The starting design is a 125-residue nanobody, modelled against a helical face of a bacterial RelE/ParE family toxin from a type II toxin-antitoxin system. Because both structures and outcomes are computed, the binding effects described here may differ from those an experiment would find.

Target sequence: MRVELSAYVEPDLDEIAAYIAADHPARAVSFIDEIAERFKRIGENPRLYQVRPDIRPDMRLAVHGKYLIMFWILVDSVSIERVVHGSRNLVDLAYPEGHTGNA

Starting nanobody: EVQLVESGGGLVQPGGSLRLSCAASGVTFRTYATGWFRQAPGKGREFVATHADRGGGVRTNYADSVKGRFTISRDNAGNSVYLQMNSLRAEDTAVYYCLFLVRLLSGGFILRLYWGQGTQVTVSS

Folding the sequences together gives this model.
């Protein structure tokens, strides 16, 4: 399936890359490459990932190290919504800016 | 492309000082981290110092061999990094390379590491 990125993914990756780069600049590059590959694999078999309706209806999670990729399946595509550290409040992230129905 | 140009190297006596500079130019970018590595003849590149800005704070790290003698700094525009080298020793003789970890601001989310061409530092009487 085609993979689409929400407007929040780029800022999410920017925050993570800056955090990693403080101690490990080369690791920041490899991490971003790994995430891009993970997006591709999600698009290949998106239904292999657990649905988390406790966070948001039809929301799915993929685990990558300490980070979570939050996404759902649309009609023709997979929409990657967030990439965040697993300690974050996932419900707050699933409803950014309080825009209900923005999914 | 981003291009890095080092300067400030040269020949200096033991105990002397040099200040290296590295300027980045090219496409629009945001700098995540900068640093200095060095390479002595017949050896691999050795870490010297890094400077990273995590939005809320600045972090610097130094190799044990240079702590207290070398200081890394960066201008706020993020386009130049400096290495102040004091109390130089013969063992500091090497080619010094700057590096920049940047995000390119054209297209998608793209991180790149760039290395300078190197500047020679020779510590000899």
């Amino acid at each position: 399936m085609r993979v689409e990125l929400s407007a929040y993914v780029e800022p999410d990756l920017d925050e993570i890359a800056a955090y990693i780069a403080a101690d490990h600049p080369a690791r920041a590059v490899s991490f971003i490459d790994e995430i891009a590959e993970r997006f591709k694999r999600i698009g290949e078999n998106p239904r292999l990932y657990q649905v988390r309706p406790d966070i948001r209806p039809d929301m799915r999670l993929a685990v990558h190290g300490k980070y979570l990729i939050m996404f759902w399946i649309l009609v023709d595509s997979v929409s990657i919504e967030r990439v965040v550290h697993g300690s974050r409040n996932l419900v707050d992230l699933a409803y950014p800016e309080g825009h209900t129905g923005n999914a | 492309e981003v291009q890095l140009v080092e300067s400030g190297g040269g020949l200096v006596q033991p105990g002397g000082s040099l200040r290296l500079s590295c300027a980045a130019s090219g496409v629009t970018f945001r700098t995540y981290a900068t640093g200095w590595f060095r390479q002595a003849p017949g050896k691999g590149r050795e870490f010297v110092a890094t400077h990273a800005d995590r939005g809320g704070g600045v972090r610097t790290n130094y190799a044990d061999s240079v702590k207290g003698r070398f200081t890394i700094s960066r201008d706020n525009a993020g386009n130049s990094v400096y290495l102040q080298m004091n109390s130089l020793r013969a063992e500091d003789t090497a080619v010094y390379y700057c590096l920049f970890l940047v995000r390119l601001l054209s297209g998608g989310f793209i991180l790149r590491l760039y290395w300078g061409q190197g500047t020679q530092v020779t510590v000899s009487s």

Numbering is sequential along each chain and follows no antibody scheme. In CDR1, Arg30 forms a salt bridge with target Asp14, while Tyr32 hydrogen-bonds to that aspartate and touches target Ala17. In CDR2, Ala52, Arg54 and Arg59 lie along the target's Tyr19, Ala22 and Asp23. CDR3 pairs Arg103 with target Glu10 and Asp14, and lays Leu101, Phe109, Leu111 and Leu113 over a largely nonpolar stretch of the toxin. Every replacement is made in the binder, and each trial is compared with the parent sequence, the best design up to that point.

The first trial, Arg54→His, alters a CDR2 residue resting against target Tyr19 and Ala22. Carrying it, the binder is predicted to attach about as firmly as before. The variant has no reliable pose, but the result suggests that arginine is dispensable here.

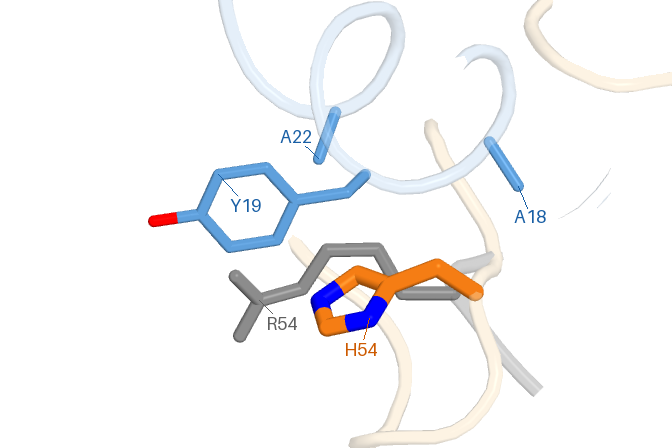
Arg54→His overlaid on the parent's pose near Ala18, Tyr19 and Ala22, with the old side chain gray, the new one orange and target residues blue. Only one of the repeated predictions is pictured each time, with dashes for its possible hydrogen bonds; the text counts only contacts that most of the models share.

Gly108→Arg adds a side chain where CDR3 only grazes target Glu10. When it is introduced, predicted binding holds roughly steady. The arginine cannot be placed with confidence, so there is no evidence that it pairs with the glutamate.

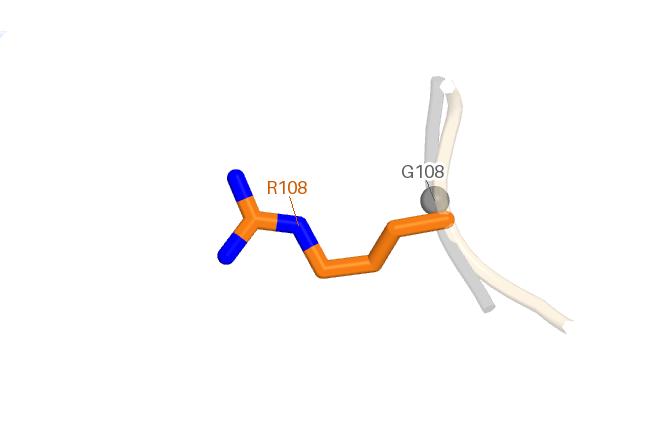
Gly108→Arg overlaid on the parent's pose, with no target residue close enough to draw.

Arg103→Tyr replaces a residue that forms salt bridges with target Glu10 and Asp14. What it produces is weaker predicted binding. The new contacts are uncertain, but a neutral tyrosine cannot offset these acidic side chains, which probably explains the loss.

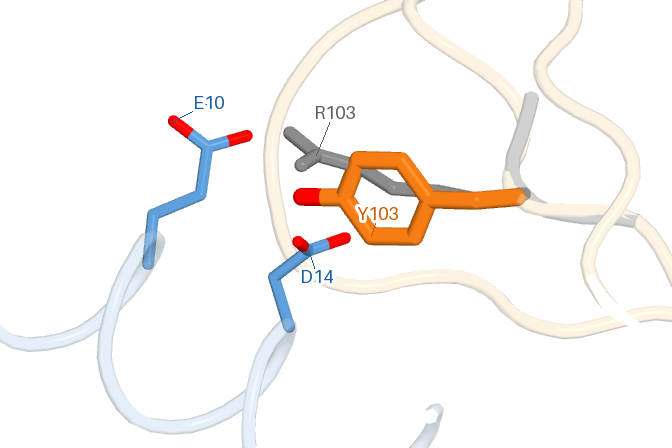
Arg103→Tyr overlaid on the parent's pose beside target Glu10 and Asp14.

Ala52→Tyr + Leu111→Trp changes one residue touching target Ala22 and another lying against target Ala28, Val29 and Ile32. In the model, the pair seems to hurt binding. No dependable pose emerges, and although either large ring might crowd the interface, their effects cannot be separated.

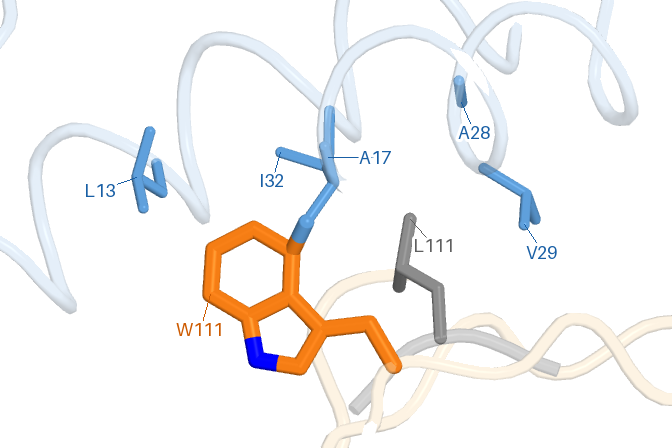
Leu111→Trp among target Leu13, Ala17, Ala28, Val29 and Ile32.

Tyr32→Trp + Arg59→Pro involves the hydrogen bond to target Asp14 and the salt bridge to target Asp23, respectively. Following these replacements, the binder is expected to bind less tightly. Its placement is unresolved; the missing hydroxyl, the larger ring or proline's constraint on the backbone could each contribute.

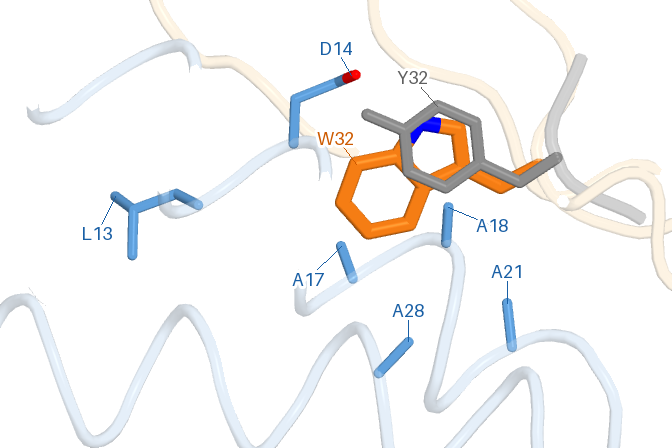
Tyr32→Trp overlaid on the parent's pose near target Asp14, Ala17, Ala18 and Ala21.

Tyr32→Leu + Ala52→Ile alters the contacts with target Asp14 and Ala17 in CDR1 and with target Ala22 in CDR2. Swapping in both leaves an about equally good binder, by prediction. Leu32 touches Asp14 without a hydrogen bond, and Ile52 covers target Ala18 and Ala22. The binder's Phe37, Leu101 and Leu113 gain nonpolar contacts, while Arg30 and Arg59 lose their salt bridges, so gains and losses may cancel.

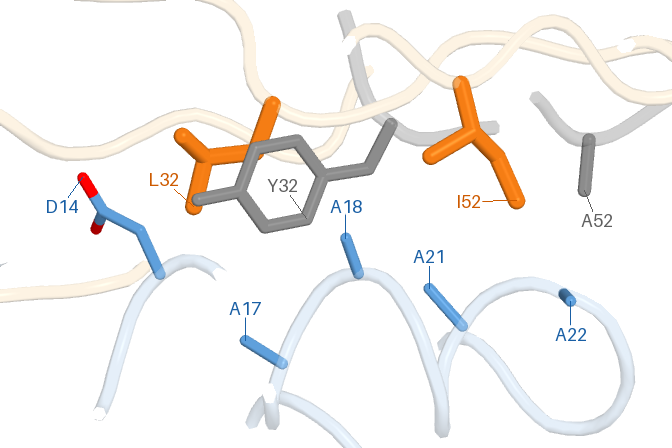
Tyr32→Leu + Ala52→Ile beside target Asp14, Ala17, Ala18, Ala21 and Ala22.

Arg59→Thr changes, on its own, the residue paired with target Asp23. With threonine there, the binder is predicted to attach with much the same firmness. The pose is uncertain, but this salt bridge apparently contributes little.

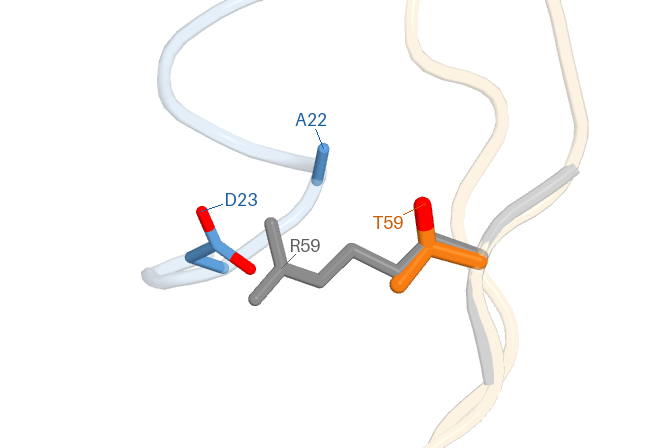
Arg59→Thr overlaid on the parent's pose near target Ala22 and Asp23.

Gly108→Lys returns to the glycine at the fringe of target Glu10. When lysine enters the parent sequence, computed binding stays about level. Again no contacts can be assigned, and the indifference to both basic residues suggests a position outside the working interface.

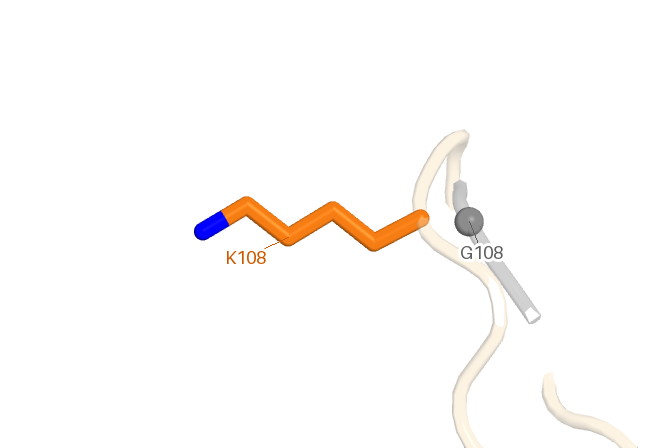
Gly108→Lys, with no target residue near enough to be shown.

Thr50→Lys concerns a CDR2 residue that makes no consistent contact with the target. The predicted result is tighter binding, and the variant becomes the parent sequence. Lys50 hydrogen-bonds to the backbone of target Ala22 and Asp23. Its length probably lets the amino group reach carbonyl oxygens that threonine cannot.

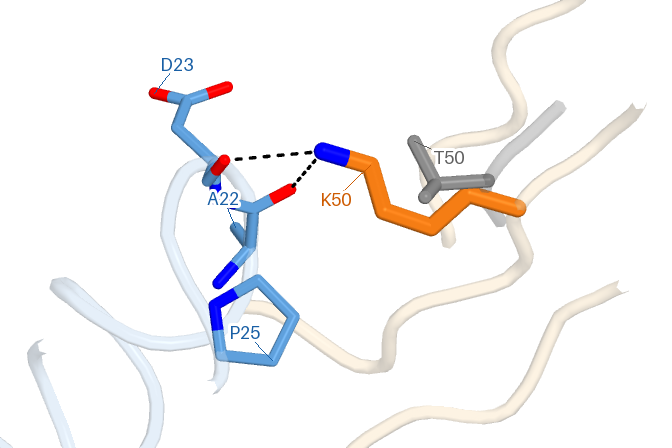
Thr50→Lys beside target Ala22, Asp23 and Pro25.

Arg54→Glu + Leu101→Met comes next. In the new parent, Arg54 touches target Tyr19 and Ala22 and pairs with Asp23, while Leu101 rests on target Ala21 and Pro25. Together the replacements appear to weaken modelled binding. Glu54 keeps only Ala22, whereas Met101 extends to target Ala28 and Val29. A negative charge near Asp23 may outweigh the added contact, although neither replacement is tested alone.

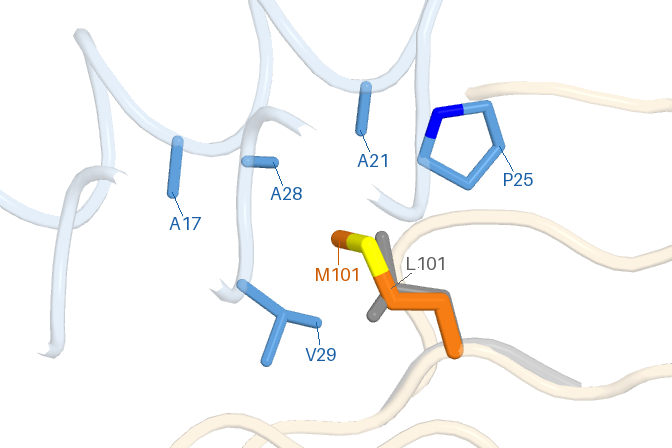
Leu101→Met among target Ala17, Ala21, Pro25, Ala28 and Val29.

Tyr32→Arg replaces a ring that hydrogen-bonds to target Asp14 and now covers Ala17, Ala18 and Ala21. After this change, the binder is expected to hold the target less tightly. No trustworthy pose results, but the alanine-rich surface plausibly suits a charged group poorly, despite the nearby aspartate.

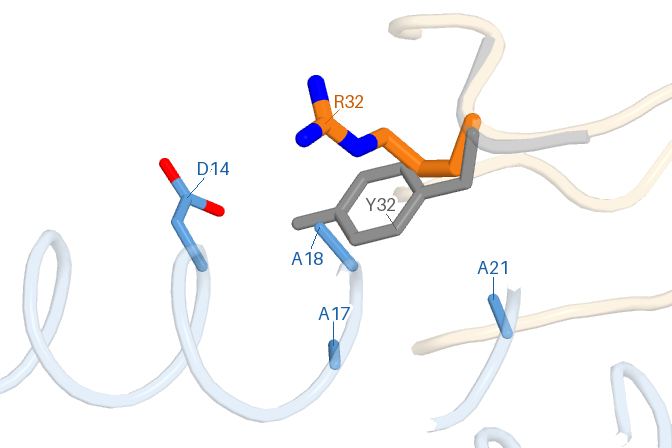
Tyr32→Arg overlaid on the parent's pose near target Asp14, Ala17, Ala18 and Ala21.

Phe109→Tyr adds a hydroxyl to the ring lying against target Glu10, Leu13, Asp14 and Ile32. Swapping it in leaves predicted binding about the same, and the parent is retained. Tyr109 keeps those contacts and hydrogen-bonds to both the side chain and backbone of Asp14. The cost of stripping water from the hydroxyl may offset these bonds.

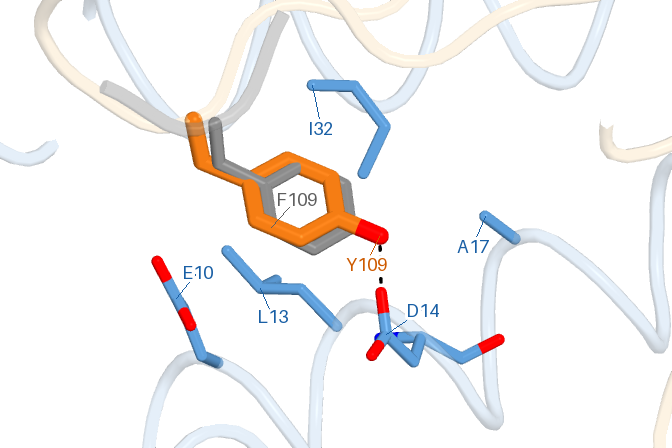
Phe109→Tyr beside target Glu10, Leu13, Asp14, Ala17 and Ile32.

Leu101→Trp + Leu113→Tyr changes the leucine on target Ala21 and Pro25 and the leucine on target Ala26. Carrying both, the binder is predicted to attach far less firmly. It has no well-defined pose, and one or both rings may be too bulky for this part of the surface.

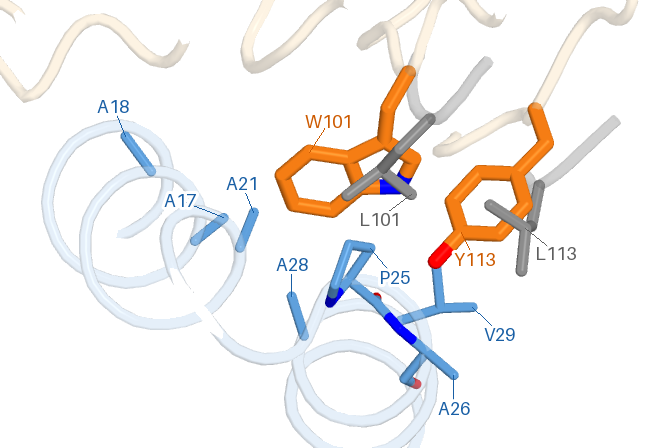
Leu101→Trp + Leu113→Tyr near target Ala21, Pro25, Ala26, Ala28 and Val29.

Arg54→Ile + Phe109→Tyr alters the arginine beside target Tyr19, Ala22 and Asp23 together with the ring beside target Leu13 and Asp14. When both are introduced, predicted binding improves greatly, and the pair is carried forward. Ile54 settles on target Ala18 and Tyr109 again hydrogen-bonds to Asp14, while Arg30 loses its salt bridge and Tyr32 leaves Ala17. Since Phe109→Tyr alone made little difference, the gain appears to need Ile54, either by itself or in concert with the tyrosine. Its nonpolar side chain is a plausible match for the alanine.

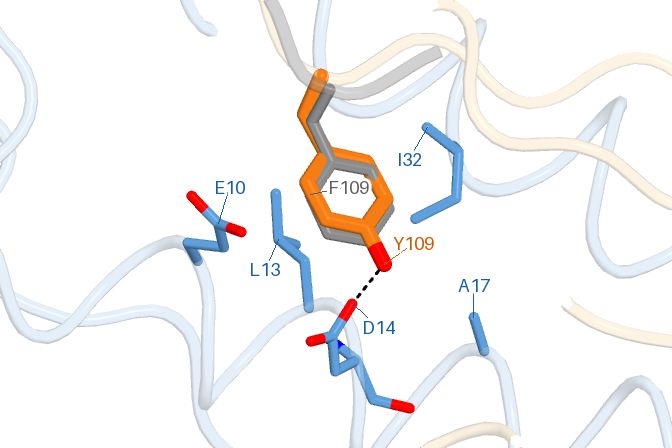
The Phe109→Tyr half of the pair, with target Glu10, Leu13, Asp14, Ala17 and Ile32.

Leu111→Ile moves the branch point of the side chain touching target Ala28, Val29 and Ile32. What follows in the model is weaker binding. Ile111 touches the same residues and Arg30 regains its salt bridge with target Asp14, so the contacts do not explain the decline. Leucine's shape may simply fit better.

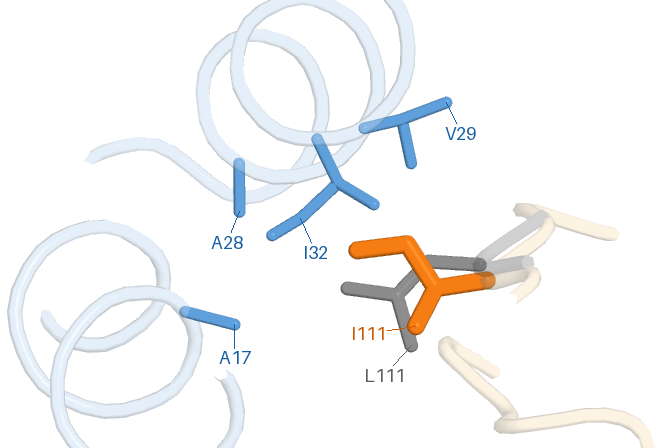
Leu111→Ile among target Ala17, Ala28, Val29 and Ile32.

Arg112→His replaces a CDR3 residue that, in this parent, forms a salt bridge with target Asp33. The change seems to hurt computed binding severely. His112 makes no lasting contact and Leu113 leaves target Pro25, although Arg30 and Tyr32 recover contacts. Shorter and mostly uncharged, histidine probably cannot anchor this end of the interface.

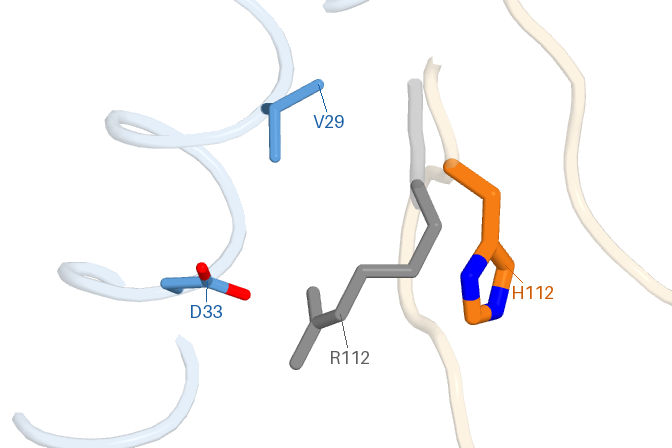
Arg112→His near target Val29 and Asp33.

Tyr32→Arg + Leu111→Tyr changes a hydrogen-bond partner of target Asp14 and the leucine on target Ala28, Val29 and Ile32. Following it, the binder is expected to bind far less tightly. The pose is unreliable and the loss cannot be apportioned, though it agrees with the earlier declines at both positions.

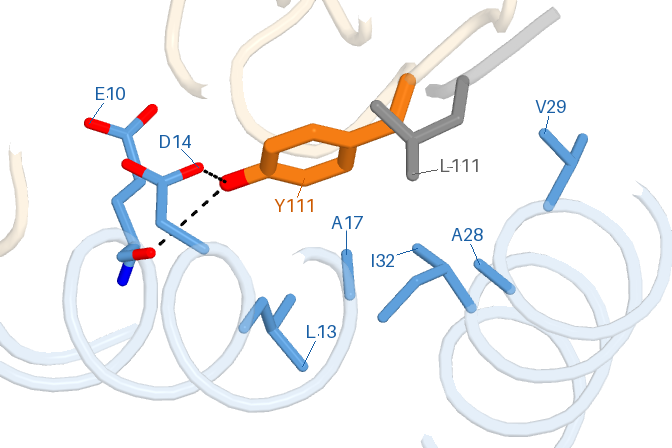
Leu111→Tyr with target residues including Leu13, Ala17, Ala28, Val29 and Ile32.

Tyr109→Met exchanges the ring that touches target Glu10, Leu13, Asp14 and Ile32 and hydrogen-bonds to Asp14. Swapping in methionine leaves a much weaker predicted binder. Its contacts are undetermined, but because phenylalanine and tyrosine performed alike in an earlier parent, the missing ring probably matters more than the missing hydroxyl.

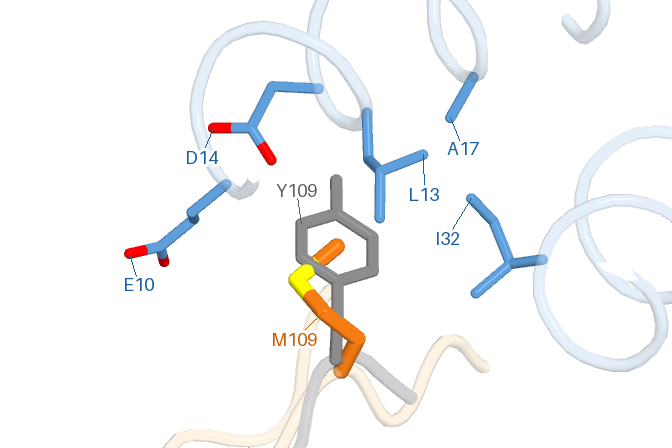
Tyr109→Met beside target Glu10, Leu13, Asp14, Ala17 and Ile32.

Ala52→Ile enlarges a residue that no longer touches the target consistently. Carrying it, the binder is predicted to attach more firmly, and the replacement is kept. Ile52 reaches target Ala22, presumably filling a small nonpolar gap. Its earlier neutral showing came in a different parent and alongside Tyr32→Leu, either of which could have hidden a benefit.

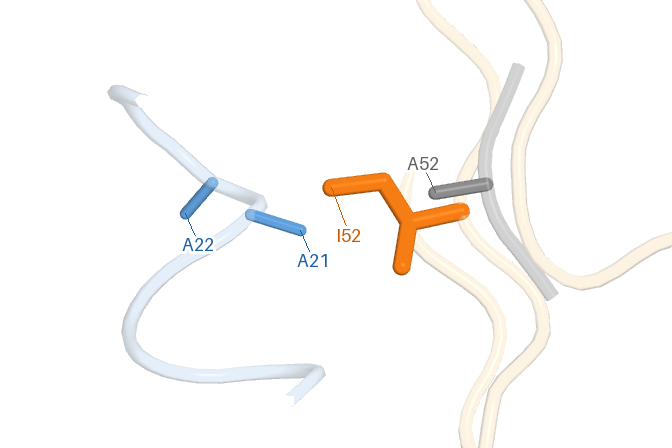
Ala52→Ile beside target Ala21 and Ala22.

The best design overall therefore carries Thr50→Lys + Ala52→Ile + Arg54→Ile + Phe109→Tyr. It is predicted to bind far better than the starting nanobody, and its interface is modelled with confidence.

Final nanobody: EVQLVESGGGLVQPGGSLRLSCAASGVTFRTYATGWFRQAPGKGREFVAKHIDIGGGVRTNYADSVKGRFTISRDNAGNSVYLQMNSLRAEDTAVYYCLFLVRLLSGGYILRLYWGQGTQVTVSS

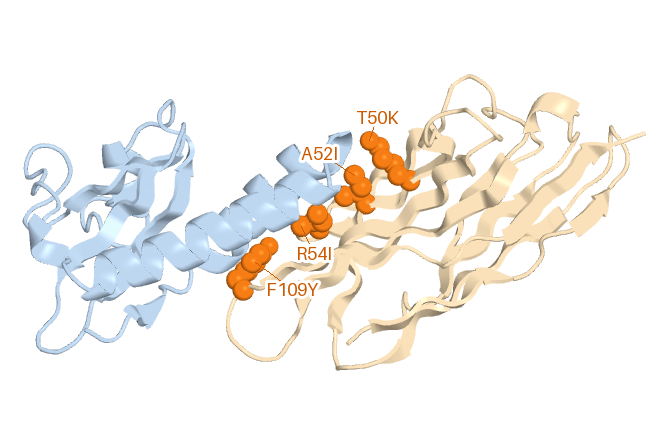
The whole final complex, with the target pale blue, the binder pale orange and the side chains that differ from the start as orange spheres.

On this target, the predictions favor nonpolar cover for the helical surface and polar partners for its acidic residues. In CDR3, that means an aromatic ring at position 109 against target Leu13, Asp14 and Ile32, and leucine at 111 against target Ala28, Val29 and Ile32. Arginines at 103 and 112 flank these, pairing with target Glu10 and Asp33. In CDR2, the preferred arrangement has lysine at 50 reaching the backbone of target Ala22, with isoleucines at 52 and 54 covering Ala22 and Ala18. Tyr32 remains a suitable partner for target Asp14, and Leu113 covers target Pro25 and Ala26.

The predictions argue against losing either flanking arginine or the ring at 109, against arginine at 32, and against even isoleucine at 111. Larger aromatics at 32, 52, 101, 111 and 113, and glutamate at 54, also merit caution, though they appear only in paired replacements. Positive charge alone is not expected to help, since adding it at 108 or removing it at 59 changes little.